The target is a metalloregulator of the ArsR/SmtB family of transcription factors, from Gordonia.

Target sequence: MPVVTHLKQRSRHMPCRLLTRHADRARSEQVHYDRLVHMYAHDEVRGWGAQGPSDDVIDAASVLLRMLADPTRMRILWLLGQREYDVATLAEDLQTARPAISQHLAKLKLAGLVQSSKDGRRSVYSLRGLHLHELLTEVFSAADGTAARTGDSCGVMPQTRLC

Starting minibinder sequence: EEEEEEEEEEEEEEETEEQEELKEELKMLEEEEAQMIEEFQKKIEKEERQGGSGSSRYFDKDHIDFLIELDEQEKEMEAVKKKLKQ

Co-folded model of the target and the binder:
């Protein structure tokens, strides 16, 4: 059973099939966020084993986490997980100046976490890769358990789906 | 009486001056970051045109180093923001 390589078609919907033919088993250390997507999409046989991921994958994951460790970028990514936005609507919903939102989006795009496309005269942004939203959900769920230490913030039910 | 009013204004000016220096530092850091991003974006776009849109989804070492540099820049900006908040 190919685990890391080939066509991830065995899962229902693979976000990026046919990435590169030589990105199979021998060269997987060069695909950073495709690694993250692969971790979530392939649960039958895991190729990490007890040794864990390669240093290249760990370095890429470290950079990914650095990009996620900003509250405004977390909020942007959460909103983009629900639908597309342009800069103006993100700035309005987050009550943050448009230049700051635009800079965060530029950083996220450089990090490969979001993508943009044209909708008429404006650029709209969306998440790049479906597993990022699931990752953020787990991060927020874990943090909600920690934040609920007083109980005043009503953090008792991490599975409330009213986002 | 009039001197008491001037002393209050001097205290406010001193506080404002220190805050103004921190705000100027933050502004400079933000401008540097924006410039870093813009230059790197232009570099990537130029390489994609020359390379025929090859494997831009792979981050080479220069790209990883750049993202780390961005993170370090943001840490400096956060330190300044913390001083502004007190």
């Amino acid at each position: 059973m190919p685990v890391v390589t080939h066509l991830k078609q065995r899962s229902r919907h693979m976000p990026c099939r046919l990435l590169t033919r030589h990105a199979d088993r021998a060269r997987s250390e060069q695909v950073h966020y495709d690694r993250l997507v692969h971790m979530y999409a392939h649960d039958e046989v895991r190729g990490w084993g007890a040794q864990g991921p390669s240093d290249d994958v760990i370095d890429a994951a470290s950079v990914l986490l650095r990009m996620l460790a900003d509250p405004t970028r977390m909020r942007i990514l959460w909103l983009l997980g629900q639908r597309e936005y342009d800069v103006a609507t993100l700035a309005e919903d987050l009550q943050t100046a448009r230049p700051a939102i635009s800079q965060h989006l530029a950083k996220l795009k450089l990090a490969g976490l979001v993508q943009s496309s044209k909708d008429g005269r404006r650029s709209v942004y969306s998440l790049r890769g479906l597993h990022l939203h699931e990752l953020l959900t787990e991060v927020f769920s874990a943090a909600d358990g920690t934040a609920a230490r007083t109980g005043d913030s009503c953090g008792v039910m991490p599975q409330t789906r009213l986002c | 009486e009039e001197e008491e009013e001037e002393e209050e204004e001097e205290e406010e000016e001193e506080e404002t001056e220190e805050q103004e220096e921190l705000k100027e530092e933050l502004k400079m850091l933000e401008e540097e970051e924006a410039q870093m991003i813009e230059e790197f974006q232009k570099k990537i776009e130029k390489e994609e045109r020359q390379g025929g849109s090859g494997s831009s989804r792979y981050f080479d070492k220069d790209h990883i180093d750049f993202l780390i540099e961005l993170d370090e820049q943001e840490k400096e900006m956060e330190a300044v923001k913390k001083k502004l908040k007190q």

Every structure and binding outcome here comes from prediction, and none has been measured.

The first step makes the mutation E74L in the binder's third helix. E74 forms salt bridges with the target's R73 and K107, while lying close to the like charge of the target's D70. Given E74L, the model would expect greatly diminished binding, so the starting sequence remains the working design. The variant cannot be placed on the target with confidence. Leucine has no charge to pair with the basic residues, and losing those pairings probably costs more than relief from D70 returns.

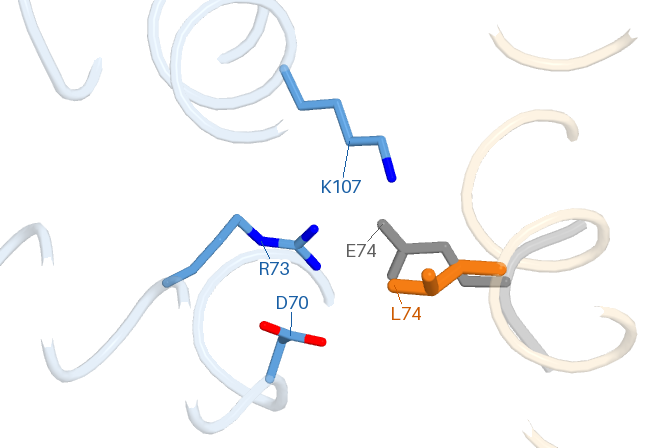
E74L beside the target's D70, R73 and K107, with the old side chain in gray, the new one in orange and target residues in blue. Dashes in these pictures mark polar contacts in a single prediction; the description keeps to bonds found in a majority of the models.

Next comes L67F, also in the third helix, where the leucine rests against the target's V63, M67, L110 and A111. For this variant, the predicted affinity improves, and it becomes the working design. Phenylalanine meets the same residues, and its larger ring may fill this nonpolar patch more fully. The binder also shifts, bringing its loop residues Y58 and F59 against the target's V57 and V63, respectively. Among the contacts given up is a hydrogen bond from the binder's H63 to the backbone of target L110.

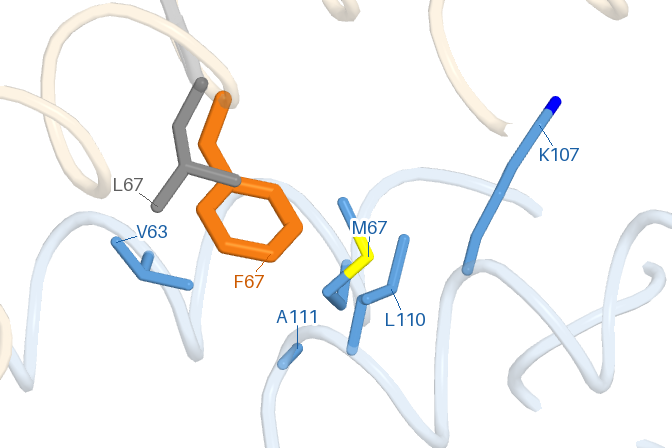
L67F among the target's V63, M67, K107, L110 and A111.

K61R changes a third-helix lysine that has no consistent contact with the target. From what the model says, it likely diminishes binding, and the lysine stays. The arginine does form a salt bridge with the target's D56, but the binder moves: F59 leaves the target's V63 and A111 for L64, and Y58 leaves V57 for G112. The new charge pair seems not to make up for the rearranged packing.

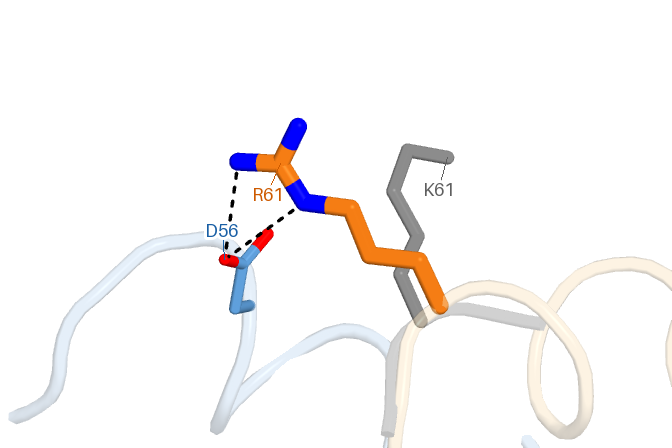
K61R near the target's D56.

The next step combines E30N, A34R and E47I, all at second-helix positions with no lasting hold on the target. Given these mutations, the model would expect improved binding, and all three enter the working design. N30 forms a hydrogen bond with the target's Q103, R34 brushes the same glutamine, and I47 stays clear of the interface. Polar side chains around Q103 are a plausible source of the gain, though no single mutation can be credited.

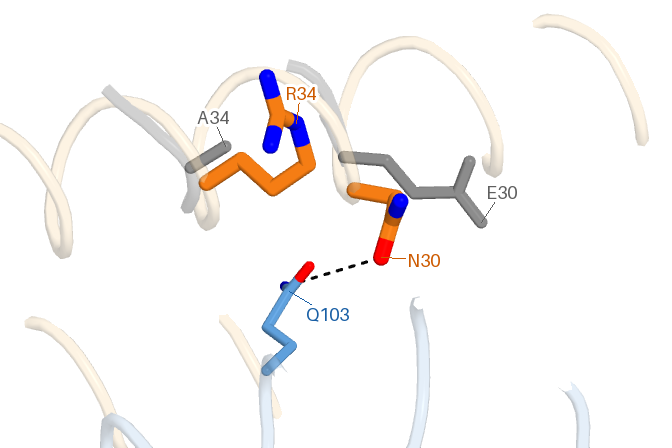
E30N and A34R beside the target's Q103.

F59Y, F67Y and E74K are tried together. F59 lies against the target's A60, V63 and A111, F67 occupies the neighboring nonpolar patch, and E74 pairs with the target's R73 and K107. For this variant, the predicted affinity declines steeply, and the working design is kept. No reliable bound arrangement emerges. The tyrosines bring hydroxyl groups to a greasy surface, and the lysine puts positive charge beside basic residues; any of these could be responsible.

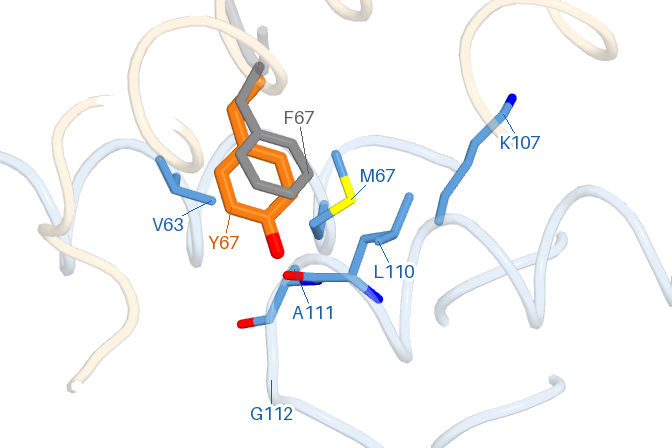
F67Y overlaid near the target's V63, M67, L110 and A111.

E33D shortens a second-helix glutamate that hydrogen-bonds to the target's Q103 and lies along K107, forming a salt bridge with it. From what the model says, this likely diminishes binding severely, so E33 is retained. The model is unsure where the variant sits. Aspartate keeps the charge but is one methylene shorter, which suggests that reach matters in serving both target residues at once.

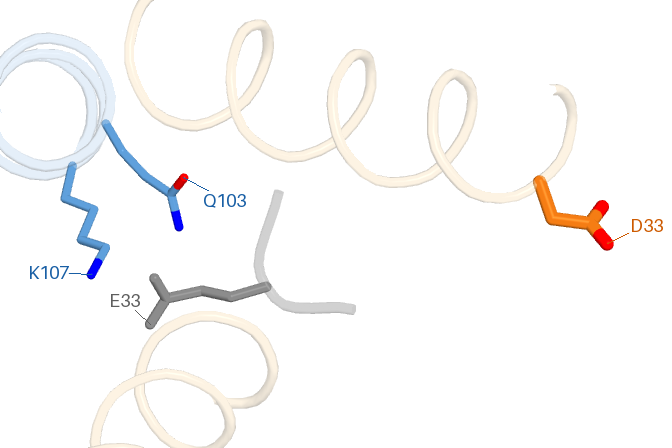
E33D overlaid beside the target's Q103 and K107.

I37V, I47K and G51M follow. I37, in the second helix, leans on the target's Q103 and K107, whereas I47 and the loop residue G51 have no regular partners. Given this set, the model would expect essentially unaltered binding, and the working design does not change. V37 grazes the target's Q103, A106, K107 and L110, while K47 and M51 remain out of contact. The binder's N30 loses its hydrogen bond to Q103, so that bond may be dispensable. Valine, nonpolar and beta-branched like isoleucine, appears to be an adequate substitute in this combination.

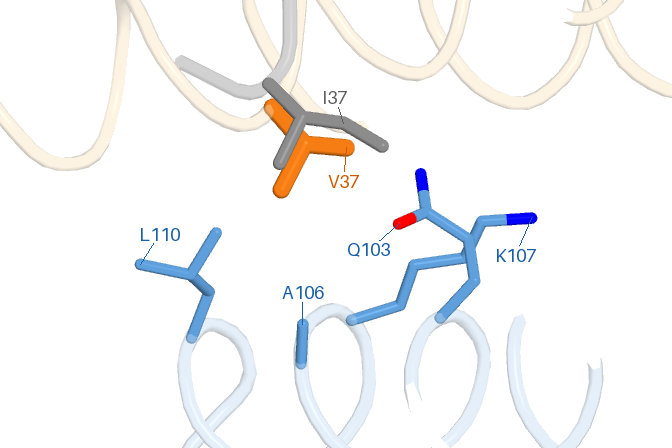
I37V among the target's Q103, A106, K107 and L110.

I37E places an acid at that same position against the target's Q103 and K107. For the I37E variant, the computed affinity falls sharply, and isoleucine stays. There is no trustworthy complex to inspect. A nearby lysine might seem to invite a glutamate, but this position probably covers the hydrocarbon stems of the target's side chains, where a carboxylate would shed water without a well-placed partner.

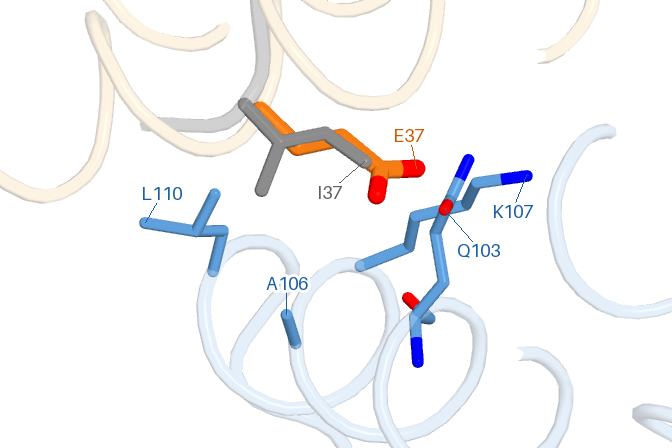
I37E overlaid near the target's Q103, A106, K107 and L110.

The next step makes E33T, I68Y and E74D. Both glutamates pair with the target's K107, with E33 also reaching Q103 and E74 reaching R73, while I68 only skims the target's R66. From what the model says, these mutations likely weaken binding greatly, and none is kept. The variant finds no convincing position on the target. Threonine removes one charge and aspartate pulls the other back, which may leave K107 poorly matched, though the bulky tyrosine could also contribute.

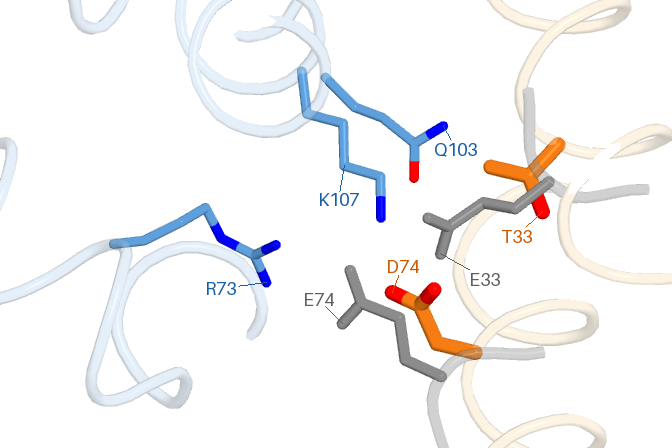
E74D and E33T with the target's R73, Q103 and K107.

F59K, F67M and L70F alter the two phenylalanines that share the target's V63 and A111, along with a third-helix leucine resting on the target's K107. Given these mutations, the model would expect much weaker binding, so the working design stands. The bound structure is too uncertain to read. Losing both rings from the nonpolar surface, one of them to a charged residue, is a likely cause, but the effect of L70F cannot be separated out.

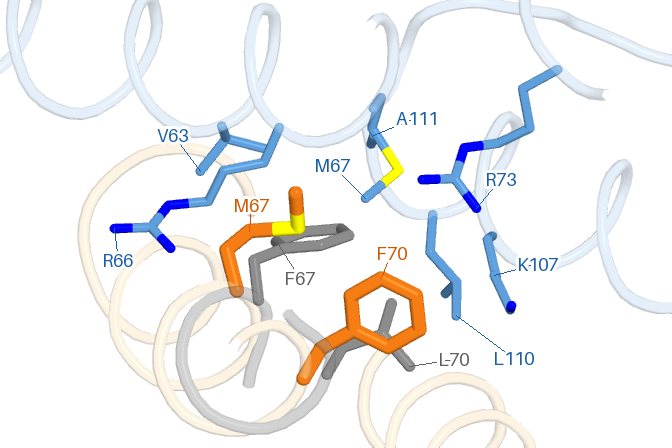
F67M and L70F overlaid near the target's V63, M67, K107, L110 and A111.

F59Y and L70F are then paired with E74R, changing the ring on the target's A60, V63 and A111, the leucine on K107, and the acid between R73 and K107. For this variant, the predicted affinity drops steeply, and it is set aside. Again the model cannot settle on a placement. Arginine would face two positive side chains, and since losing E74 alone was already so costly, the result says little about the other two mutations.

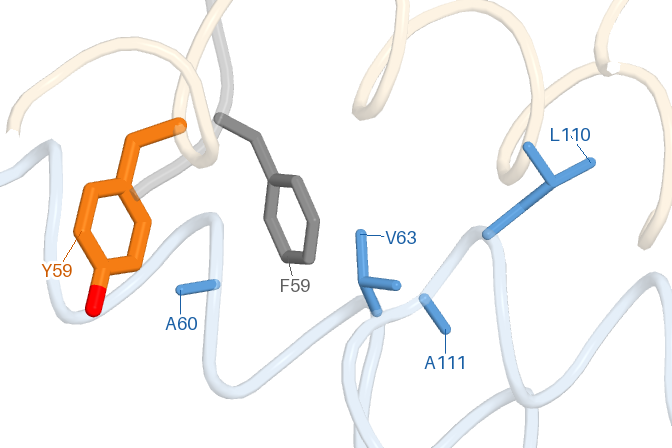
F59Y overlaid beside the target's A60, V63, L110 and A111.

I37L, I64T and L70T change three aliphatic residues. I37 and L70 both touch the target's K107, and I64, in the third helix, touches the target's D59. From what the model says, the set likely reduces binding by a wide margin, and it is not adopted. No dependable contacts can be assigned. Leucine branches differently from isoleucine, and threonine is smaller, more polar and less inclined to form a helix, so either the packing around K107 or the helix itself may suffer.

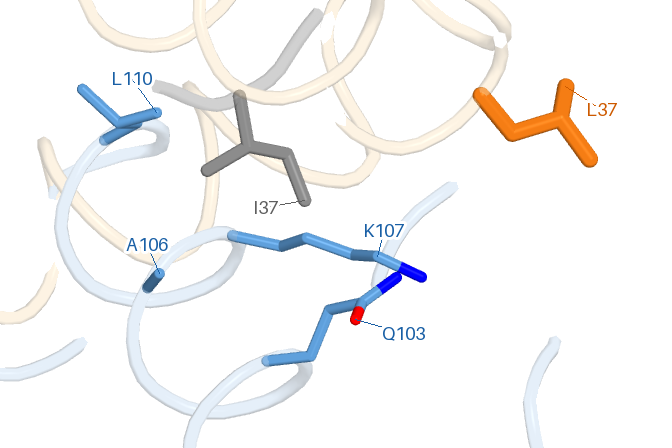
I37L overlaid near the target's Q103, A106, K107 and L110.

F59Y, F67N and I68V revisit the two rings on the nonpolar surface and the isoleucine at the edge of the target's R66. Given this combination, the model would expect sharply diminished binding, leaving the working design as it is. Y59 keeps only the target's A60, N67 keeps only V63, and V68 loses touch with the target. The binder's Y58 picks up the target's R128, evidently without making up the difference. Small, polar asparagine no longer covers the target's M67, L110 and A111, which plausibly explains much of the loss.

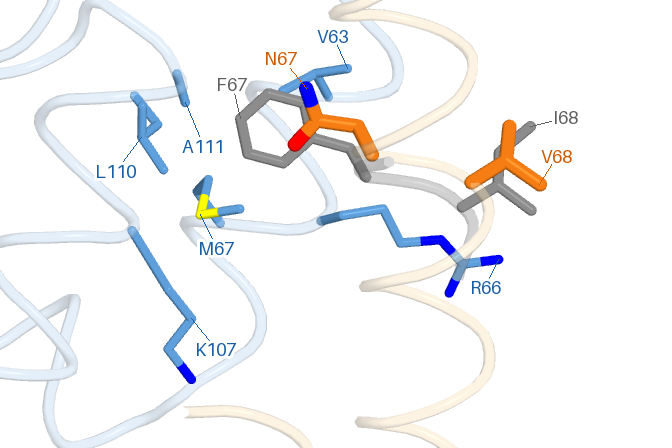
F67N and I68V near the target's V63, R66, M67, L110 and A111.

E33D returns alongside Q41E and E69D. E33 holds the target's Q103 and K107, Q41 in the second helix lies against the target's L110, and E69 has no settled contact. For this variant, the modelled affinity declines greatly, and the mutations are dropped. Its position on the target is unresolved. E33D could account for this alone, so whether a charge at position 41 is harmful remains open.

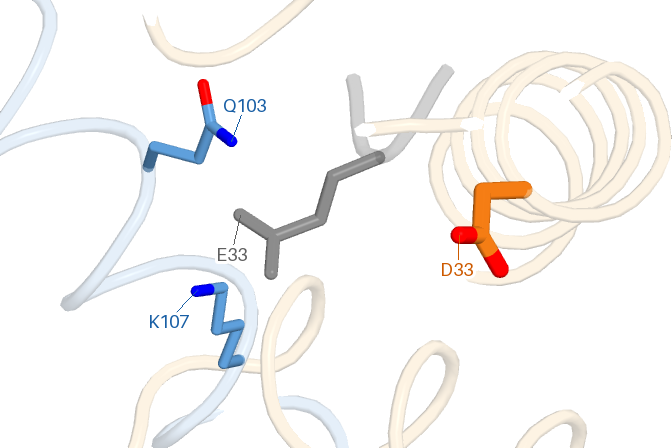
E33D overlaid with the target's Q103 and K107.

F40Y, I64A and L70F come next. F40, in the second helix, contacts the target's L110, while I64 and L70 contact the target's D59 and K107, respectively. From what the model says, this trio likely diminishes binding substantially, and the working design is unchanged. The prediction offers no firm structure to explain why. L70F has appeared in several poorly predicted variants, and its ring might crowd K107, but it has never been tried alone.

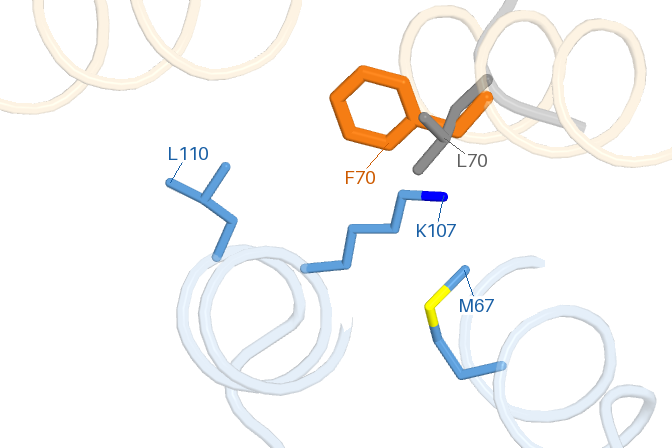
L70F near the target's M67, K107 and L110.

I64K, I68R and D71A all fall in the third helix. I64 sits against the target's D59, I68 lightly touches the target's R66, and D71 forms a salt bridge with that arginine. Given these mutations, the model would expect improved binding, and this variant becomes the working design. K64 keeps the contact with D59 and adds a salt bridge, while R68 and A71 only brush R66. The binder shifts, and its E74 no longer lies close to the target's D70. The new charge pair and the eased repulsion may together outweigh the lost bridge to R66, although the mutations' separate shares are unknown.

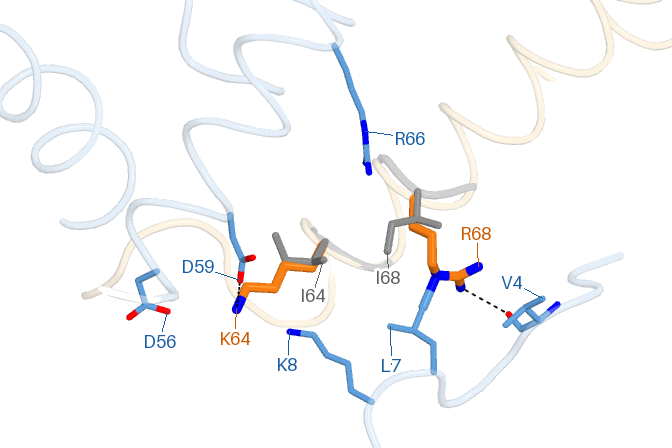
I64K and I68R near the target's D56, D59 and R66.

E1N, E33D and K46R change the binder's first residue, the glutamate on the target's Q103 and K107, and a second-helix lysine. Of these, only E33 has a steady contact. For this variant, the predicted affinity declines sharply, so the working design is retained. The binder adopts a different orientation, in which R46 forms a salt bridge with the target's D56 and N1 stays out of contact. D33 still pairs with K107 but lacks the hydrogen bond to Q103, consistent with aspartate being too short to do both jobs.

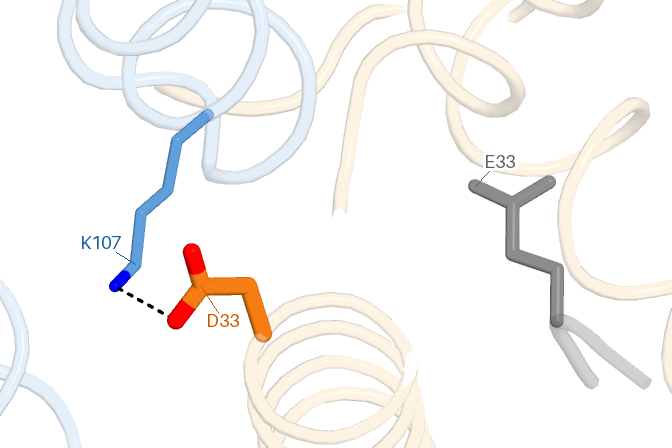
E33D beside the target's K107.

The best design overall carries E30N, A34R, E47I, I64K, L67F, I68R and D71A. It is predicted to bind far better than the starting design, with a confidently modelled interface.

Final sequence: EEEEEEEEEEEEEEETEEQEELKEELKMLNEEERQMIEEFQKKIEKIERQGGSGSSRYFDKDHKDFFRELAEQEKEMEAVKKKLKQ

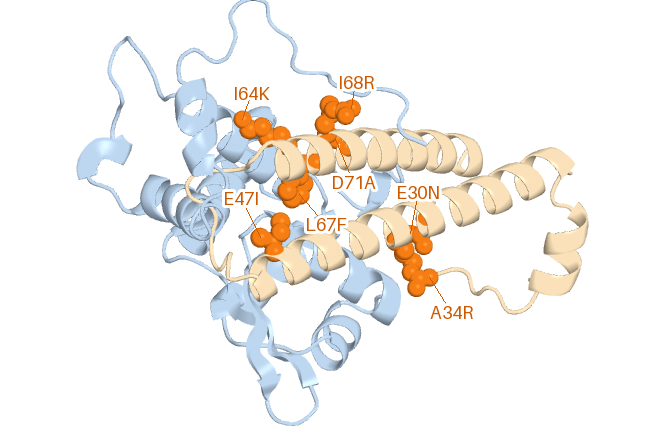
The final complex, with the target in pale blue, the binder in pale orange and side chains that differ from the start as orange spheres.

The predictions favor a binder that covers the target's nonpolar surface with aromatic rings. Phenylalanine at binder position 67 spans the target's V63, M67, L110 and A111 and does better than leucine. The binder's Y58 and F59 extend the coverage toward the target's V57 and A60, while its F40, Q41 and F66 gather around L110. Every combination that put a more polar residue at position 59 or 67 fared badly, though none isolates the cause.

Around the target's K107, the predictions favor full-length glutamates at binder positions 33 and 74, which also reach the target's Q103 and R73, respectively. They favor a nonpolar, beta-branched residue at position 37, with L70 resting on the same target lysine. The binder's R34 against target Q103 and its K64 paired with target D59 both belong to favorable combinations, whereas the salt bridge to the target's R66 appears expendable.

The changes to avoid are shortening E33, removing the charge of E74 and placing an acid at position 37. A new salt bridge is also no guarantee of better predicted binding: both variants that gained one to the target's D56 moved the binder and fared worse.